Editing a nanobody against toxin FitB

The target is toxin FitB from Rosistilla: MFLLDTDHVSVLQRATGHSFEQLIRRLQSVPEENVFLSIVTFHERFRGWTSLIAKAKTDASVVLAYQRLRETLQEFSDVQLADFDDAAAKVFASYRSQKIRIGTMDLRIASIAIANDLTLLTRNTVDFVRVPNLRFEDWTAA

The starting nanobody, numbered sequentially along its chain, is: QVQLVESGGGLVQVGGSLRLSCVVSGSIDKLPVMGWYRQAPGKRREMVADIRSSGRTRYAGSVKGRFTISRDNAKKTSYLQMNNVKPEDTGVYYCRLVNGINYWGQGTQVTVSS

This is the structural model for those sequences.
């Protein structure tokens, strides 16, 4: 069972190019019930659009930014979302006590993957190699 | 690019029937889950039906027994057969493809009139 990191979600959303072709080919052999998105990815997308709304200089830009926010809500509707729940928070606390030096959001995604026994699909293999017991792979690579 | 194009929407009388189609185009060969959502004015977009590549189907309670979803894998197409339609079936019907993430069509209007 697999958890898509934000970069893999972005490759799927772009829907073109070699990275997309590699990723979709591998995902098409995986049952849909075995693929998860992270609530942290939704949070990162949401923050991006709210920042754009705050910086918008025209009403047209505000309209577009709210449309993109609505689309983000639909993107994450009725997919399998893995939550940052109490089990993930316990894993996160354990990693913080071990002083794992990766970004907080990345550590939250890793903690979700561990708590749910998921293999993380990510391009950020350099950082995630530092997380004990995490399974991760880059499905956008050849 | 991946594109979903709905067709078959329009005006239908209460108790009548309508068939919606959604064609998937682009560099995707397998379509794990295809489905339909709808949105009435002032309402949230809601699930109507979906169908997995295995043929397993799921229906919203409000349409079960009246609507039938099917698929033609060779044509990369899903169909929603809407029978015995009611006024509450009025709305914009969106095609959905799940392949890692959701992909959505632009929607087709269905209007149920008396």
């Amino acid at each position: 069972m697999f958890l898509l990191d934000t970069d893999h979600v972005s490759v799927l959303q772009r829907a073109t190019g070699h990275s997309f072709e590699q990723l979709i080919r591998r995902l098409q052999s995986v049952p849909e019930e075995n693929v998860f998105l992270s609530i942290v990815t939704f949070h990162e997308r949401f923050r991006g659009w709210t920042s754009l709304i705050a910086k918008a200089k025209t009403d047209a830009s505000v309209v577009l930014a709210y449309q993109r926010l609505r689309e983000t809500l639909q993107e994450f509707s009725d997919v399998q979302l893995a939550d940052f729940d109490d089990a993930a928070a316990k894993v996160f606390a354990s990693y913080r006590s071990q002083k794992i030096r990766i970004g907080t959001m990345d550590l939250r995604i890793a903690s979700i993957a561990i708590a749910n026994d998921l293999t993380l699909l990510t391009r950020n293999t350099v950082d995630f190699v530092r997380v004990p017991n995490l399974r991760f792979e880059d499905w956008t690579a050849a | 690019q991946v594109q979903l194009v709905e067709s078959g929407g329009g005006l239908v009388q209460v108790g009548g029937s309508l068939r919606l189609s959604c064609v998937v185009s682009g560099s995707i060969d397998k379509l794990p889950v295809m489905g339909w959502y709808r949105q009435a004015p002032g309402k949230r977009r809601e699930m109507v039906a979906d169908i997995r590549s295995s043929g397993r189907t799921r229906y919203a309670g409000s349409v079960k027994g009246r609507f039938t979803i099917s698929r033609d894998n060779a044509k990369k197409t899903s169909y929603l057969q809407m029978n015995n339609v009611k006024p509450e079936d009025t709305g914009v019907y969106y095609c959905r493809l799940v392949n890692g993430i959701n992909y959505w069509g632009q929607g087709t209007q269905v209007t149920v009139s008396s």

Every structure and binding outcome here is a computer prediction, with nothing measured.

Q: In the binder's CDR3, Tyr103 rests against target Leu12 and hydrogen-bonds to its backbone. What does Tyr103Glu do?

A: The modelled interaction gets weaker, so the starting nanobody remains the parent sequence. No reliable placement emerges, but a carboxylate probably makes a poor substitute for a ring beside leucine.

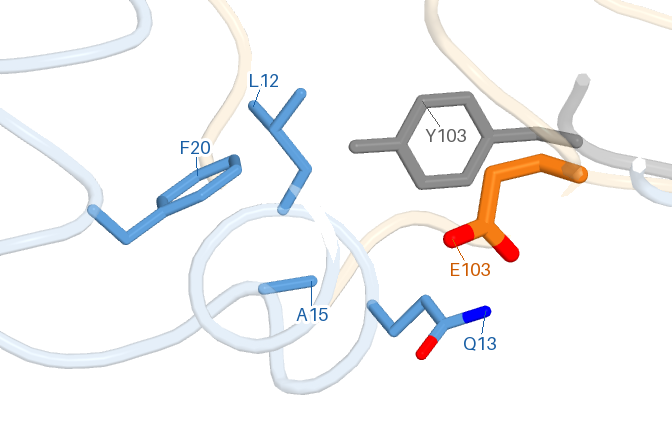
Tyr103Glu is overlaid near target Leu12 and Ala15, with the old side chain gray, the new orange and target residues blue. Throughout, dashed lines are the polar contacts of just the one model drawn; the description keeps to bonds found in a majority of the models.

Q: Also in CDR3, Val98 has no steady partner, and Gly100 only grazes a hydrophobic patch including target Leu27 and Val35. What about Val98Phe/Gly100His?

A: Predicted binding gets much stronger, and this becomes the parent sequence. Phe98 meets target Asp78 and Val79, while His100 lies against Leu27, Glu32 and Val35. Binder Val2 and Asp29 gain backbone hydrogen bonds, though Arg52 loses its salt bridge to target Glu32. The larger side chains probably fill unused space, but neither can be credited alone.

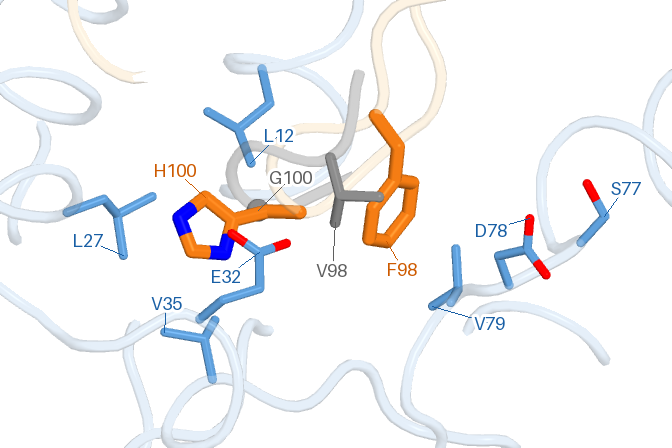
Val98Phe/Gly100His appears among target Leu27, Glu32, Val35, Asp78 and Val79.

Q: The backbone of CDR1's Asp29 bonds to target Gln28, while Tyr103 touches target Leu12 and Ala15. How does Asp29Asn/Tyr103Glu fare?

A: It is expected to hurt badly, and its placement is uncertain. Tyr103Glu already hurts alone, making it the likelier cause.

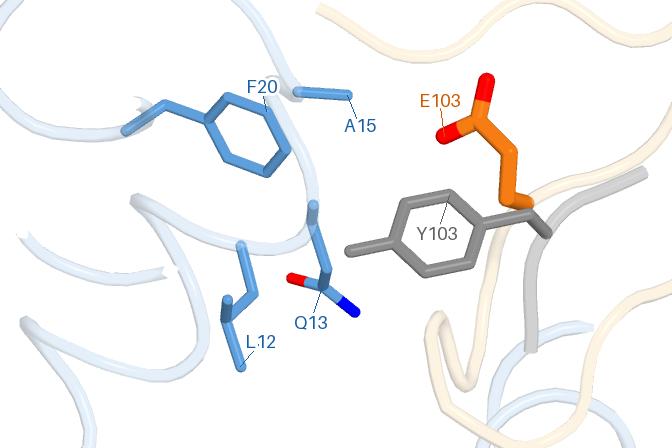
Tyr103Glu is overlaid beside target Leu12, Gln13 and Ala15.

Q: Phe98 contacts target Asp78 and Val79, and CDR3's Ile101 contacts target Leu12 and Gln13. What follows from Phe98Ile/Ile101Asp?

A: The modelled interaction gets much weaker, with no dependable pose. Burying a charge against target Leu12 could be costly, though losing the ring may also matter.

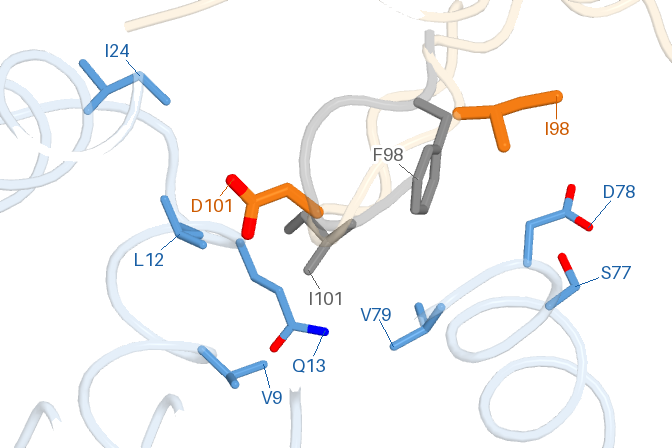
Phe98Ile/Ile101Asp is superimposed near target Leu12, Gln13, Asp78 and Val79.

Q: CDR1's Ser27 brushes the target helix around Phe20 and Glu21, and CDR3's Arg96 forms a salt bridge with target Asp78. What does Ser27Tyr/Arg96Asn bring?

A: Predicted binding falls sharply, and the binder has no clear position. The missing positive charge or crowding by tyrosine could be responsible.

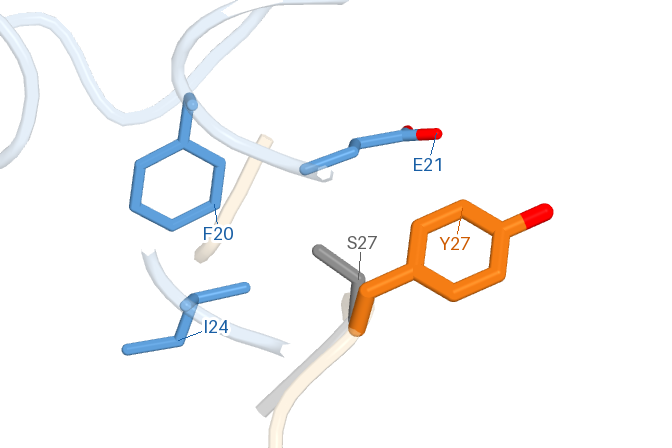
Ser27Tyr is overlaid beside target Phe20, Glu21 and Ile24.

Q: With Ser27 skimming that helix and Phe98 against target Asp78 and Val79, what happens with Ser27Glu/Phe98Met?

A: The pair is expected to hurt. Glu27 reaches target Phe20 and Glu21, bringing two negative charges close, while Met98 only grazes target Glu32 and Asp78. Repulsion and looser packing may both contribute.

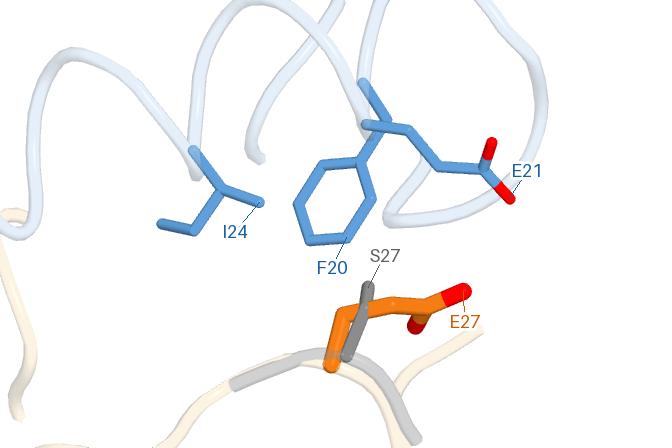
Ser27Glu appears beside target Phe20, Glu21 and Ile24.

Q: Asp29 bonds through its backbone to target Gln28, and CDR3's Asn102 bonds to the backbone of target Glu75 and Ser77. What about Asp29Glu/Asn102Arg?

A: The computed interaction gets far weaker and lacks a trustworthy pose. Arginine may be too long to reproduce asparagine's bonds, although its effect is not isolated.

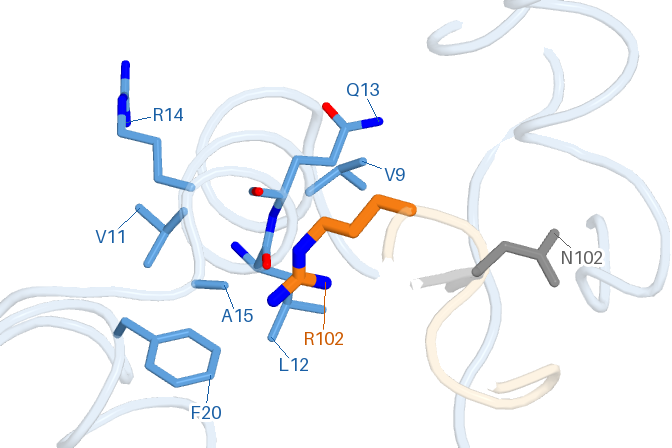
Asn102Arg is superimposed near target Leu12, Gln13 and Arg14.

Q: In CDR3, Asn99 lightly touches target Ile24, and His100 sits against target Leu27, Glu32 and Val35. Where does Asn99Asp/His100Gly lead?

A: It leads to much weaker predicted binding. The binder adopts a different pose, with Asp99 against target Lys90 and Gly100 near Lys90 and Val91. Added charge and lost bulk may together disfavor the original site.

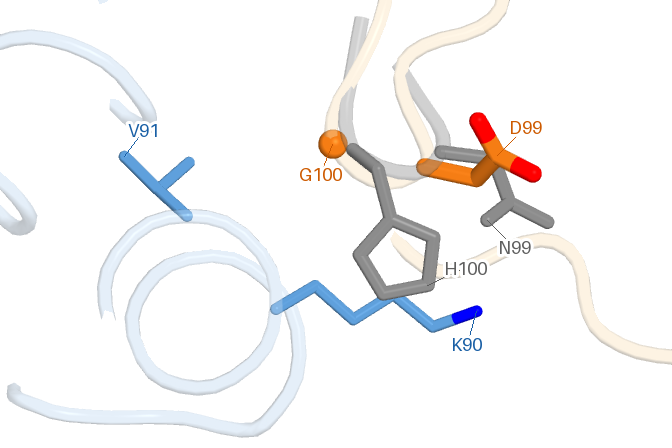
Asn99Asp/His100Gly appears near target Lys90 and Val91, with the old binder overlaid.

Q: Phe98 lies against target Asp78 and Val79, and Tyr103 engages target Leu12 and Ala15. How does Phe98Tyr/Tyr103Gln compare?

A: The modelled interaction weakens greatly, leaving the new contacts uncertain. This fits a need for the ring at 103, but the added hydroxyl at 98 could also interfere.

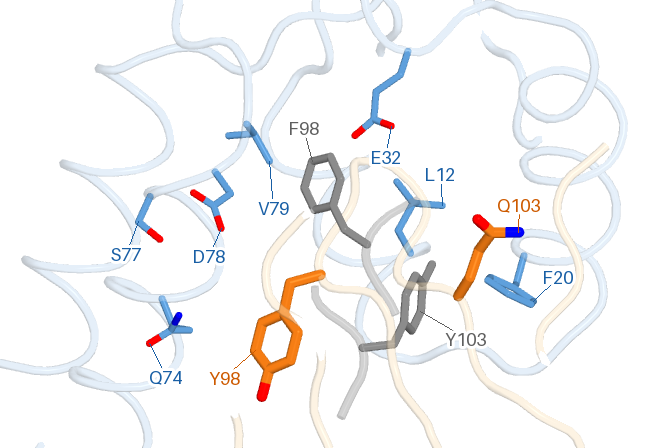
Phe98Tyr/Tyr103Gln is shown with target Leu12, Phe20, Asp78 and Val79.

Q: CDR1's Ile28 nestles against target Phe20 and Ile24, while Arg96 pairs with target Asp78. What does Ile28Leu/Arg96Asn do?

A: It is expected to hurt greatly, and no pose is convincing. Both designs carrying Arg96Asn fare badly, which implicates the salt bridge without isolating it.

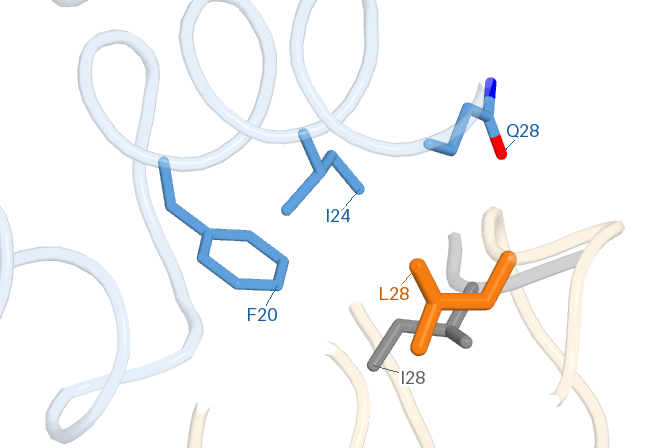
Ile28Leu appears with target Phe20, Ile24 and Gln28.

Q: Ile101 touches target Leu12 and Gln13, and Asn102 bonds to the target backbone at Glu75 and Ser77. What comes of Ile101Leu/Asn102Lys?

A: Predicted binding is far weaker, with no reliable placement. A long cation again replaces Asn102, plausibly breaking its bonds, though leucine's different branching could matter too.

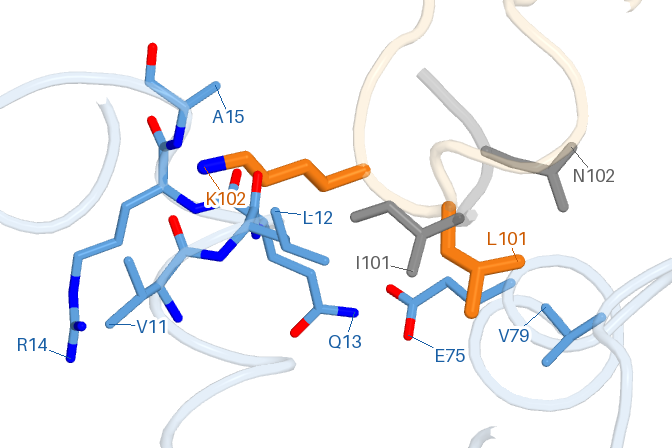
Ile101Leu/Asn102Lys is overlaid near target Leu12, Gln13 and Glu75.

Q: Phe98 contacts target Asp78 and Val79, while Asn99 just reaches target Ile24. What about Phe98Leu/Asn99Gln?

A: The modelled interaction gets stronger, giving a new parent sequence. Leu98 keeps the Asp78 contact, and Gln99 skims target Ile24, Gln28 and Glu32. Binder His100 and Gln1 gain hydrogen bonds to target Glu32 and Glu21 respectively, while CDR1 loses some packing. The benefit may come indirectly, from the loops resettling.

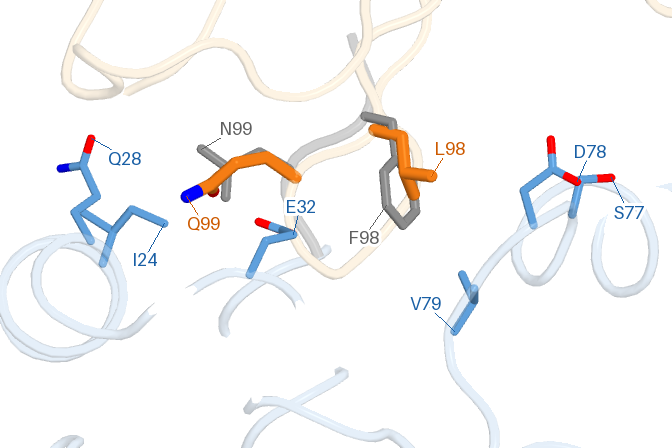
Phe98Leu/Asn99Gln is shown with target Ile24, Gln28, Glu32 and Asp78.

Q: Ile28 now leans on target Ile24. What is the effect of Ile28Thr?

A: This single edit is expected to hurt badly, and the pose becomes uncertain. Threonine is smaller and more polar, suggesting that this hydrophobic contact helps anchor CDR1.

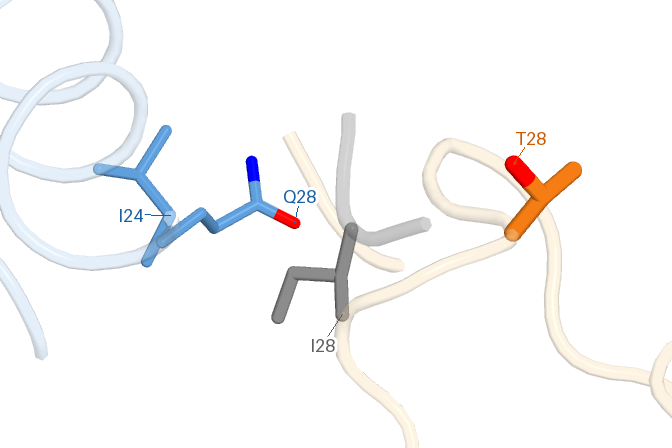
Ile28Thr is superimposed beside target Ile24 and Gln28.

Q: Gln99 makes only glancing contact with target Ile24, Gln28 and Glu32. How does Gln99Ile fare?

A: It is expected to help, and it joins the parent sequence. Ile99 and binder Lys30 press against target Gln28, and His100 gains hydrogen bonds to the backbone of target Leu27 and Val30. Some contacts go, including Leu98's with target Asp78. The branched side chain may steady CDR3 against the helix.

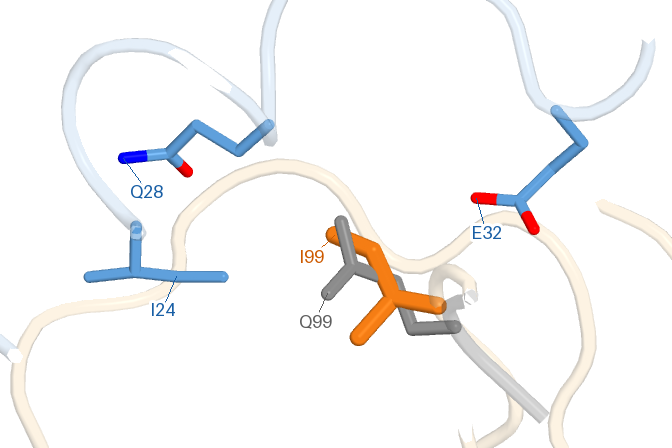
Gln99Ile appears among target Ile24, Gln28 and Glu32.

Q: CDR1's Lys30 touches target Gln28, and His100 bonds to target Leu27, Val30 and Glu32 while contacting Val35. What does Lys30Glu/His100Gly do?

A: Predicted binding is about unchanged, so the parent sequence stays. Glu30 keeps a backbone bond to target Gln28 and also touches Ser29, while Gly100 makes only faint contacts. Binder Val33 and Arg52 regain their hold on target Glu32, which may offset the missing histidine.

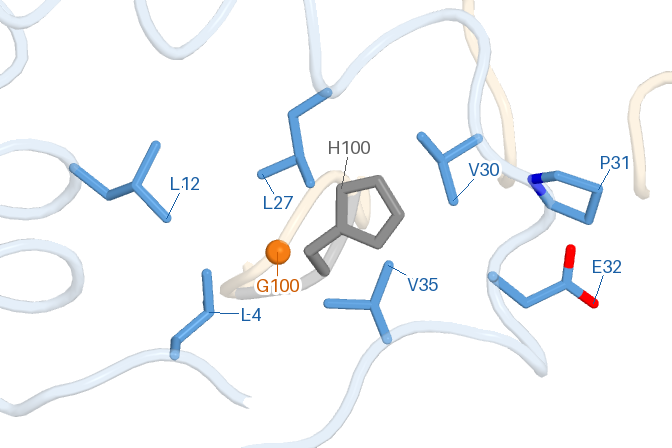
His100Gly is shown with target Leu27, Val30, Glu32 and Val35.

Q: Starting again from His100, with its bonds to target Leu27, Val30 and Glu32, what about His100Ile?

A: The modelled interaction gets weaker. Ile100 contacts target Leu12, Glu32 and Val35 without hydrogen bonding, and Ile99 loses its packing against target Gln28. Isoleucine seemingly gives up histidine's bonds without the compensation seen in the preceding design.

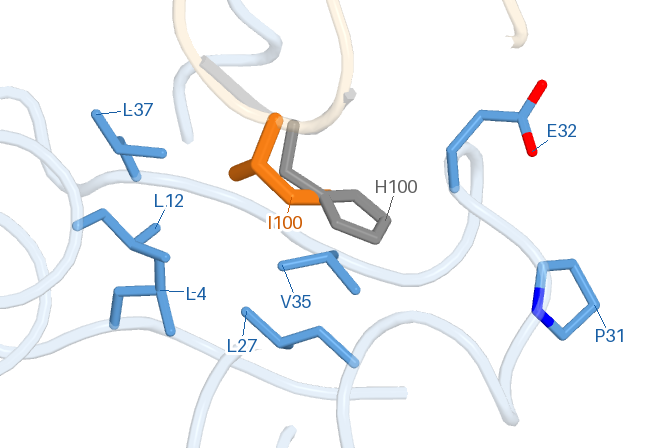
His100Ile appears among target Leu12, Leu27, Glu32 and Val35.

Q: In CDR1, Ser27 now hydrogen-bonds to target Glu21 and Gln28, and Pro32 rests on target Glu32. What happens with Ser27Thr/Pro32Arg?

A: The pair is expected to hurt greatly. Both positions keep their partners, so local contacts do not explain the drop. Ile99 loses its packing and His100 its bonds to the target backbone, perhaps because removing proline reshapes the neighboring loops.

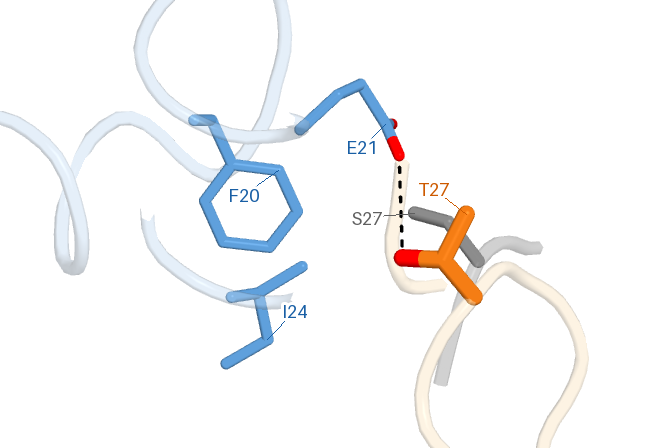
Ser27Thr is shown beside target Phe20, Glu21 and Ile24.

The best design carries Val98Leu/Asn99Ile/Gly100His and is predicted to bind much more strongly than the start: QVQLVESGGGLVQVGGSLRLSCVVSGSIDKLPVMGWYRQAPGKRREMVADIRSSGRTRYAGSVKGRFTISRDNAKKTSYLQMNNVKPEDTGVYYCRLLIHINYWGQGTQVTVSS

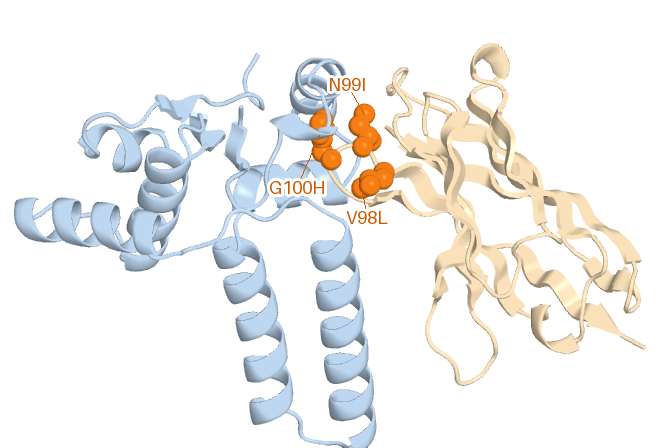
The final complex shows the target in pale blue, the binder in pale orange and the changed side chains as orange spheres.

The predictions favor a binder whose CDR1 and CDR3 together hold the target from Phe20 to Glu32, with CDR3 also reaching Leu12 and Asp78. On the binder, they favor hydrophobic Ile28 and Ile99 against the helix and aromatic Tyr103 beside target Leu12, each supported by a single edit. At 100, histidine combines packing with hydrogen bonds and beats isoleucine, although glycine paired with Glu30 does about as well. Paired edits suggest, less firmly, leucine at 98 and keeping rigid Pro32, positive Arg96, hydrophobic Ile101, and small, polar Ser27 and Asn102.

The same predictions argue against acidic side chains facing target Leu12 or Glu21, long cations at binder position 102, and a smaller, polar replacement for binder Ile28.